# Shaping a nanobody against a Uma2 family endonuclease

A tryptophan in a surface loop is the landmark of this site on the Uma2 family endonuclease from Accumulibacter sp. Together with neighboring leucine, valine and proline residues, it offers a nanobody a largely nonpolar patch. All structures and binding changes described here are computed predictions, not experimental observations.

Target sequence: MPRDGRGDDFVDRFAECLGSGPSASYMVRVQNPIVLDERSEPQPDIALVKRANYADRHPTPADVLLIVEVSDTTLDYDRDVKFALYARHGIPEVWLCDVKAGELAVFREPIEGQYRLMHKPTTSETVAPLWVPVVRVAVADVLA

Starting nanobody: EVQLVESGGGLVQAGGSLRLSCVASGITLRGKVIAWYRQPPGNERDWVATIMNESELLADSVKGRFTVSRDNAKNTLYLQMNSLEPEDTATYYCWDTLREIWGQGTLVTVSS

Co-folded model of the target and the binder:
Amino acid sequence: MPRDGRGDDFVDRFAECLGSGPSASYMVRVQNPIVLDERSEPQPDIALVKRANYADRHPTPADVLLIVEVSDTTLDYDRDVKFALYARHGIPEVWLCDVKAGELAVFREPIEGQYRLMHKPTTSETVAPLWVPVVRVAVADVLA
Amino acid sequence: EVQLVESGGGLVQAGGSLRLSCVASGITLRGKVIAWYRQPPGNERDWVATIMNESELLADSVKGRFTVSRDNAKNTLYLQMNSLEPEDTATYYCWDTLREIWGQGTLVTVSS
């Protein structure tokens, strides 16, 4: 389902901030599929992936550095299914932007289909992807 | 307690090679995301590389010259530095990105 303009704006801000890093190392993909297994091909709002040619294949878990999901609903079922799927396939880090709450949640340490660590940085903090720690994201810049 | 200890630094001529080691204790490195950083004299720390399992990501400035590897039996990460240049002079650190734990560092000096 399409999200409203506020959700699209968050996606744009994340893409801009996360795309400011070393361009030879990784790529920012916006709403493009990744292939987790033969039955699972989600489209994250944003995925940071290793720089490679994806014309003939979609990224797999080995290619994925970070996923960002932007949600403008409070329905947890679809989110819980996606996050369990990402964790089961070893995606090391997922960020969830809750549009209505104006909050960012950072999920790490996937073990047995669950992320064992979660924290919510405040708007005065910065956060960086585990894989690309030089890319520091001011929370105020993406949640403003 | 998680500890990371770097070694292998020293003085090397431009064009030379060095291999740095990062020995971990208190965690098993398999499956962990660990980064290499360096701090040139009088400057801020710069990201150099990240490794998880058999997968690496390198900063633009070192791509093609540096590689990262690991030895699970020794719970050790390596940074292989080739074609060294004077601007590679720095104290090199390994860093557990999730736990935000730094090692003590090892100094690399590249003479021209």

Residues are numbered sequentially along each chain, not by an antibody scheme. The binder's CDR2 loop surrounds target Trp131 with Thr50, Met52, Ser55 and Leu57. Binder Val33 in CDR1 and Thr97 in CDR3 meet target Leu130, while framework Tyr37 and Trp47 join CDR3 Trp95 against target Pro133. Each round makes swaps in the working design, the best nanobody so far.

Round 1. S55Y and T97I replace a serine that hydrogen-bonds to target Lys50 and touches Trp131, and a threonine resting on target Leu130. The pair is far inferior by the score. No reliable bound arrangement emerges; tyrosine may be too large for the serine's place, but the two effects cannot be separated.

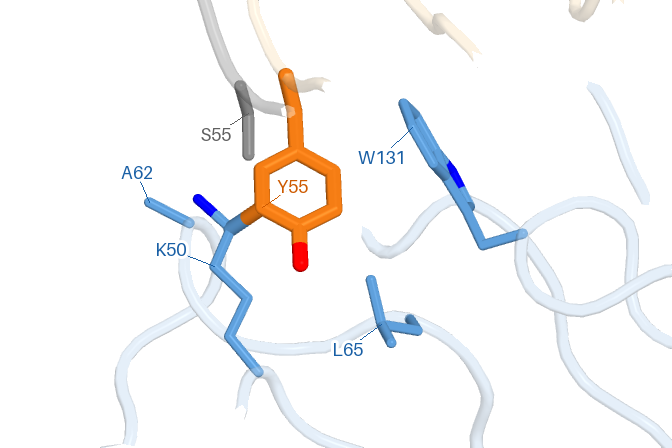
S55Y is shown near target Lys50 and Trp131, with the old side chain gray, the new one orange and target residues blue. In every panel, a dashed line is a polar contact in that particular model; some don't hold up in repeat predictions, and the text doesn't count them.

Round 2. T50I and S55F alter two neighbors of target Trp131, including the threonine that hydrogen-bonds to its backbone. The variant underperforms badly in silico, and its placement is uncertain. Both swaps remove a hydroxyl and add bulk, so lost hydrogen bonds and crowding are both plausible causes.

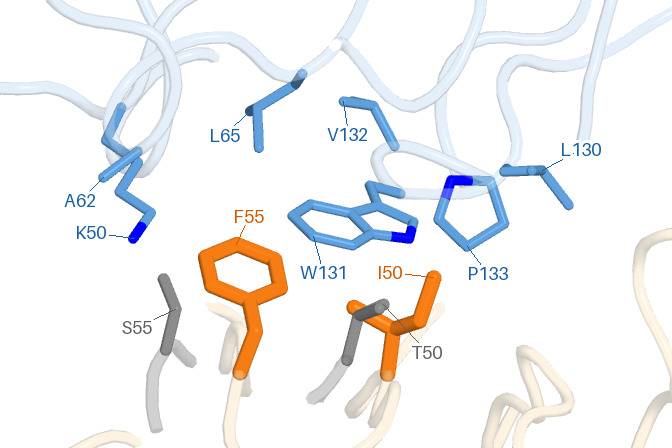
T50I and S55F appear beside target Lys50, Trp131 and Pro133.

Round 3. S55D, L57Y and T97F change the serine by target Lys50, the leucine lying against target Ser25, Leu65 and Trp131, and the threonine on target Leu130. The calculation strongly disfavors them and gives no dependable contacts. Aspartate could in principle pair with lysine, but any such benefit may be outweighed by having to accommodate two new rings.

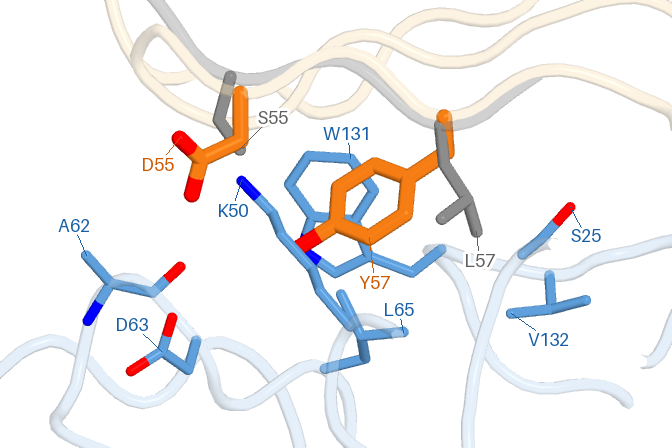
L57Y and S55D are overlaid on the earlier pose near target Lys50, Leu65 and Trp131.

Round 4. L58I, L98F and R99K involve a CDR2 leucine whose backbone bonds to target Ser25, a CDR3 leucine on target Leu117, and an arginine grazing target Glu109. This design comes out behind in the prediction. Ile58 keeps the backbone bond, Phe98 touches target Arg108 as well as Leu117, and Lys99 has no lasting partner. The contacts do not readily explain the decline, and show that touching more of the target need not help.

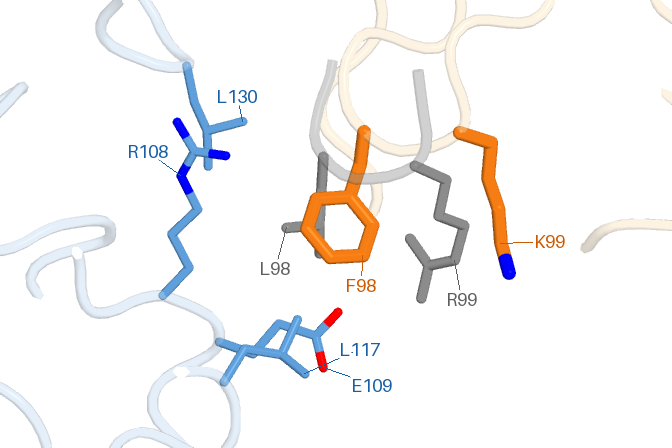
L98F and R99K are drawn with target Arg108, Glu109 and Leu117.

Round 5. V33F enlarges the CDR1 residue on target Leu130, while M52I and L57H change two side chains against target Trp131. By the score the result is greatly inferior. With no trustworthy complex to inspect, one can only suspect that altered shapes and a more polar histidine spoil the nonpolar fit.

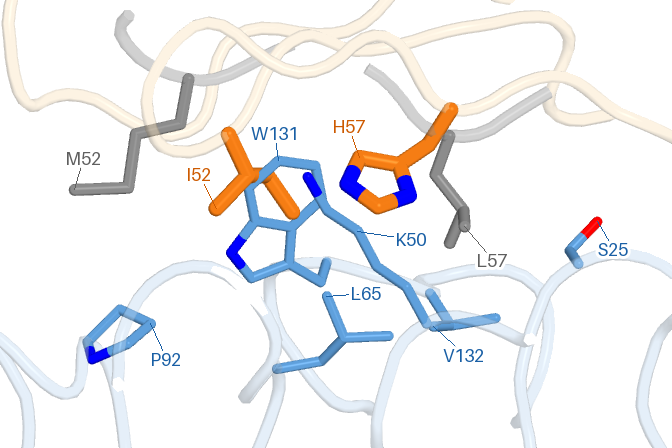
L57H and M52I are laid onto the earlier pose around target Leu65, Pro92 and Trp131.

Round 6. T50F and L57F put rings at two positions touching target Trp131, and L98V shortens the leucine on target Leu117. The variant falls far behind in the prediction, with no settled position on the target. Phenylalanine cannot supply threonine's side-chain hydrogen bond, and two rings may overfill the space around the tryptophan.

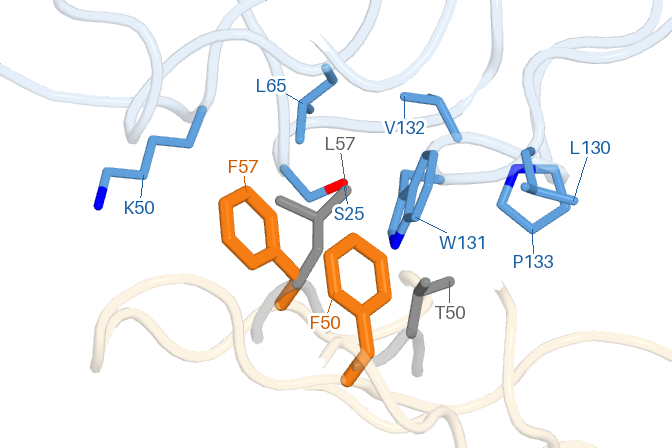
L57F and T50F appear with target Leu65, Trp131 and Pro133.

Round 7. L57A trims the leucine that meets target Ser25, Leu65 and Trp131, and L98M puts a more flexible chain at the target Leu117 contact. The pair is heavily disfavored by the calculation. Its binding geometry is unresolved, though alanine would plausibly leave a gap where leucine fills space.

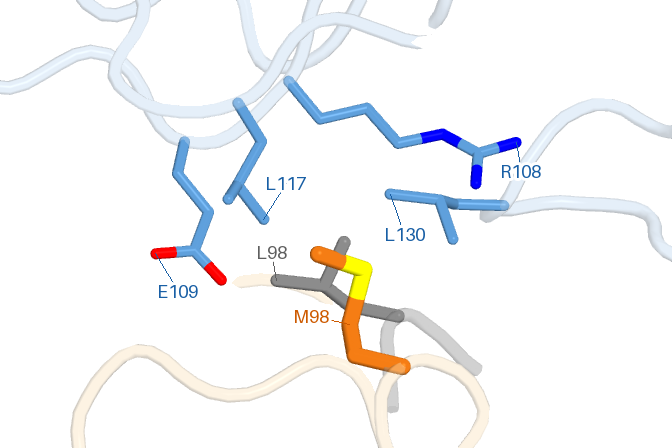
L98M is shown near target Glu109, Leu117 and Leu130.

Round 8. E56Q removes the charge from a CDR2 residue that only brushes target Lys50 and Trp131. It is about level by the score, and the starting nanobody remains the working design. Gln56 makes the same glancing contacts, suggesting that this charge matters little.

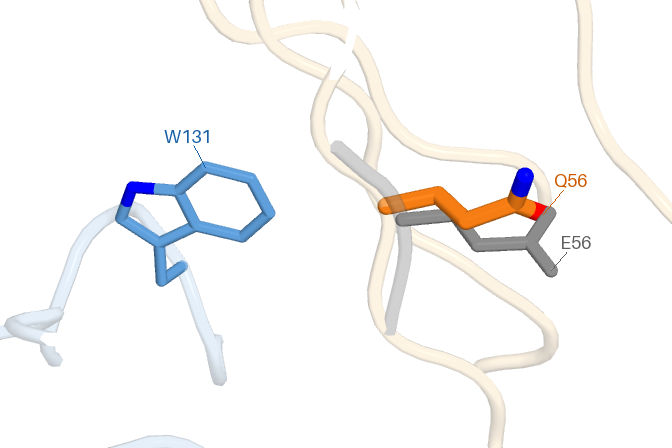
E56Q is drawn beside target Trp131.

Round 9. M52Y and L57Q exchange two nonpolar neighbors of target Trp131 for a phenol and an amide. The design underperforms severely in silico and cannot be placed reliably. Glutamine may be a poor partner for the nonpolar surface of target Leu65 and Trp131, and tyrosine may lack the flexibility of methionine.

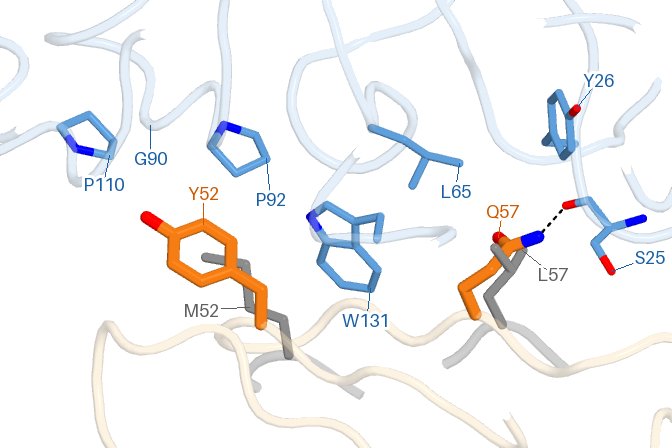
L57Q and M52Y appear among target Leu65, Pro92 and Trp131.

Round 10. T50M and S55F replace the residues that hydrogen-bond to the target's Trp131 backbone and Lys50. The prediction puts the pair far behind, without a credible complex. Flexible methionine does not rescue the combination seen in round 2, although the shared Phe55 could account for both results.

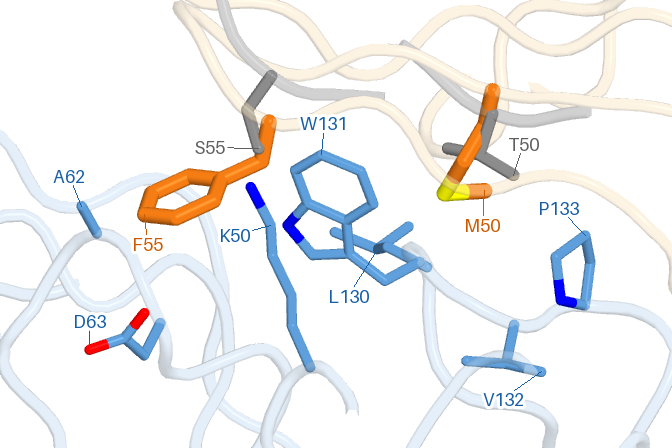
S55F and T50M are superimposed on the earlier pose near target Lys50, Ala62 and Trp131.

Round 11. S55T adds a methyl group beside target Lys50 and Trp131, L57Y enlarges the residue on target Leu65, and L58F changes the one whose backbone bonds to target Ser25. The calculation strongly disfavors the set and leaves its contacts undefined. Tyr57, shared with round 3, is a suspect, so threonine at 55 cannot be judged separately.

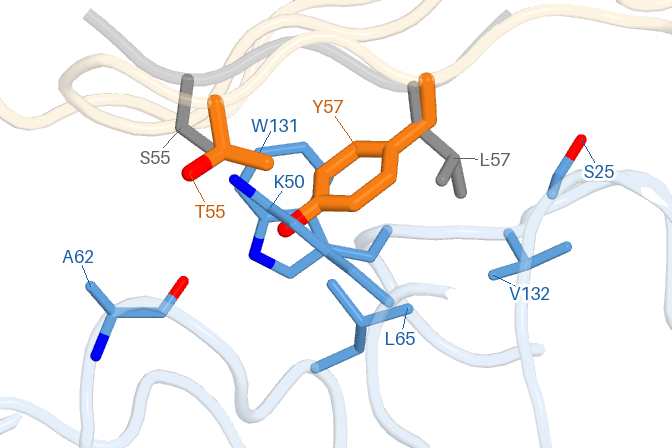
L57Y and S55T are overlaid on the earlier pose by target Ser25, Lys50 and Trp131.

Round 12. G31N changes a CDR1 glycine with no regular target contact, and M52R replaces the methionine on target Trp131. The pair outperforms the working design in silico, and both swaps are carried forward. Arg52 still lies against Trp131, reaches target Pro92 and hydrogen-bonds to the backbone of target Gly90, while binder Asp60 loses contact with target Pro22. Asn31 finds no steady partner, so arginine is the likelier contributor, though it is not tested alone. Its hydrocarbon stem can pack much as methionine does while its tip donates hydrogen bonds.

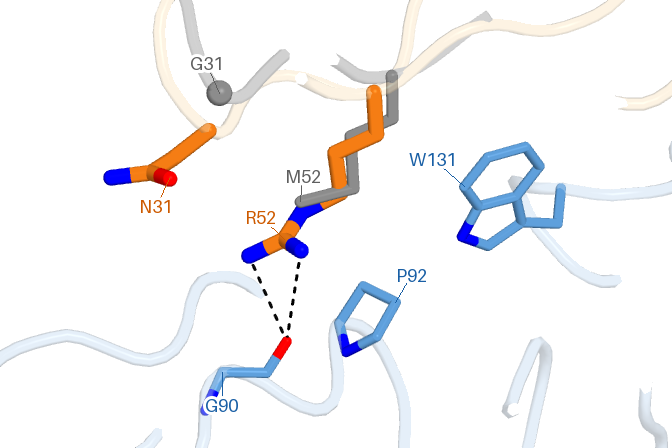
M52R and G31N are shown with target Gly90, Pro92 and Trp131.

Round 13. T97V exchanges a hydroxyl for a methyl group in the residue on target Leu130. It is superior by the score and joins the working design. Val97 keeps that contact, and binder Leu98 now touches Leu130 too. Valine has nearly the shape of threonine, so the gain probably comes from matching a nonpolar surface without adding bulk.

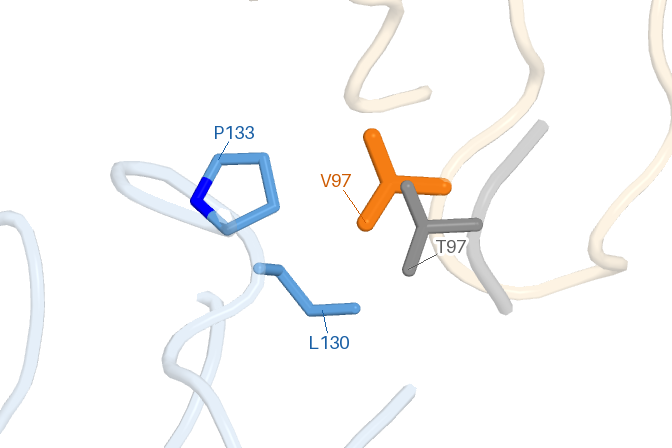
T97V is drawn near target Leu130 and Pro133.

Round 14. S55G removes a side chain on target Trp131, at a position now hydrogen-bonded to both target Lys50 and the Ala62 backbone, while L57I reshapes the leucine on target Ser25, Leu65 and Trp131. The variant comes out far behind in the prediction, with no convincing bound arrangement. Glycine gives up the hydroxyl and may loosen CDR2, though isoleucine could also contribute.

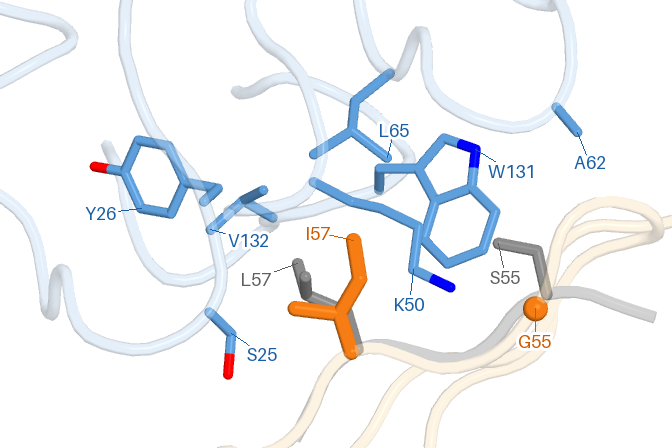
L57I and S55G are laid onto the earlier pose near target Lys50, Ala62 and Trp131.

Round 15. I51K, L58M and L98P alter an isoleucine grazing target Trp131, the leucine bonded to target Ser25, and the leucine now spanning target Glu109, Leu117 and Leu130. They are far inferior by the score. Lys51 and Met58 keep their predecessors' contacts, but Pro98 retains only Leu130, and binder Leu57 parts from target Leu65. Lost packing in both loops is a reasonable explanation.

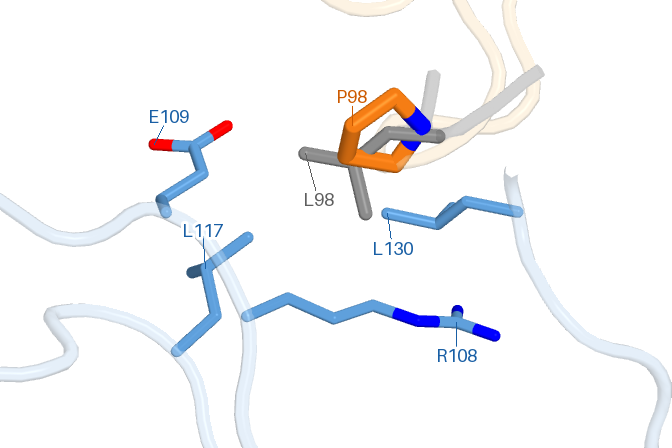
L98P appears beside target Glu109, Leu117 and Leu130.

Round 16. I51T and E56F change two residues that skim target Trp131, and L57I again alters the leucine on target Ser25, Leu65 and Trp131. The calculation favors this trio, which enters the working design. Thr51 and Phe56 remain peripheral, and Ile57 keeps Ser25 and Trp131 but loses Leu65, so the contacts do not explain the gain. Isoleucine's acceptance here points toward Gly55 as the trouble in round 14, unless the accompanying swaps compensate for it.

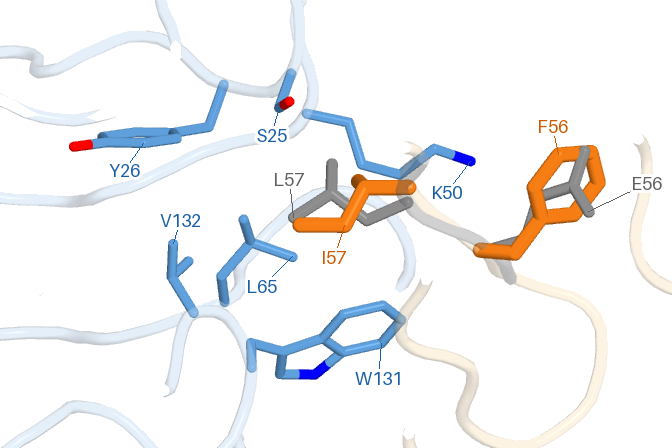
L57I and E56F are shown with target Ser25, Leu65 and Trp131.

Round 17. R52I replaces the arginine on target Gly90, Pro92 and Trp131, V97W enlarges the valine on target Leu130, and R99Y changes a residue with no stable contact. The variant underperforms by a wide margin in silico, and its position is unreliable. Isoleucine cannot make arginine's hydrogen bond, and tryptophan may not fit in valine's space.

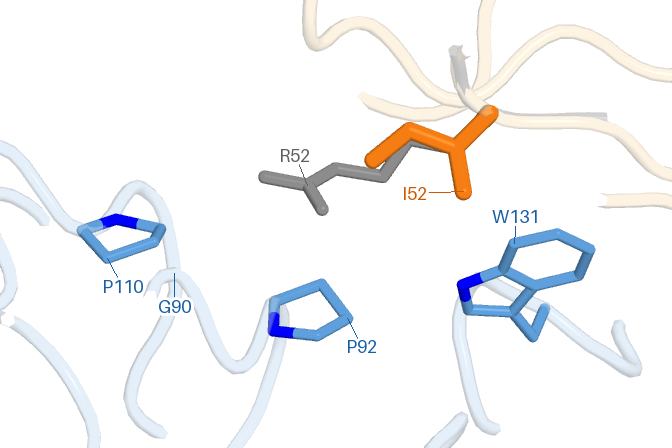
R52I is overlaid on the earlier pose near target Gly90, Pro92 and Trp131.

The best design overall is that of round 16, which carries G31N, I51T, M52R, E56F, L57I and T97V. It is far superior to the start by the score, and its interface is predicted with confidence.

Final nanobody: EVQLVESGGGLVQAGGSLRLSCVASGITLRNKVIAWYRQPPGNERDWVATTRNESFILADSVKGRFTVSRDNAKNTLYLQMNSLEPEDTATYYCWDVLREIWGQGTLVTVSS

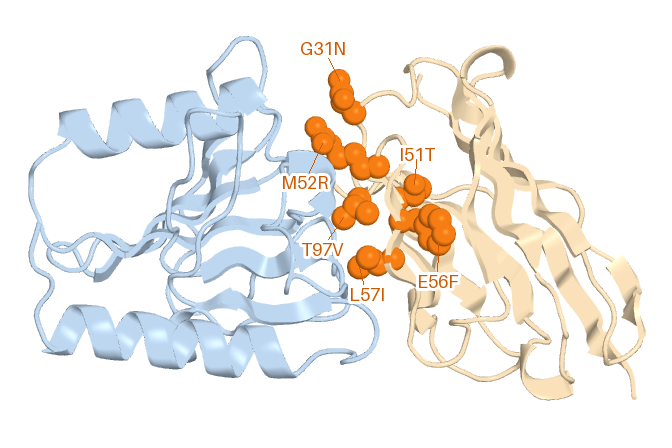
The whole final complex is shown with the target pale blue, the binder pale orange and the side chains that differ from the start as orange spheres.

The predictions favor a binder that encloses target Trp131 while hydrogen-bonding to nearby backbone. That means small hydroxyl-bearing residues at binder positions 50 and 55, bonded in the final model to target Trp131 and Ala62, an arginine at 52 reaching target Gly90, and leucine or isoleucine at 57. Against target Leu130 they favor compact, nonpolar Val97, the only gain traced to a single swap, with Leu98 extending to target Leu117. Binder Val33, Tyr37, Trp47 and Trp95 complete the nonpolar cover, while the Leu58 backbone, Asp60 and Lys63 bond to target Ser25 and Ala24.

The calculations disfavor designs that replace binder Thr50, Ser55 or Leu98, put aromatic rings at 52, 57 or 97, or make position 57 tiny or polar. These cautions come from combined swaps, so they are less certain for any one residue. Peripheral position 56 is more permissive, accepting glutamate, glutamine or phenylalanine.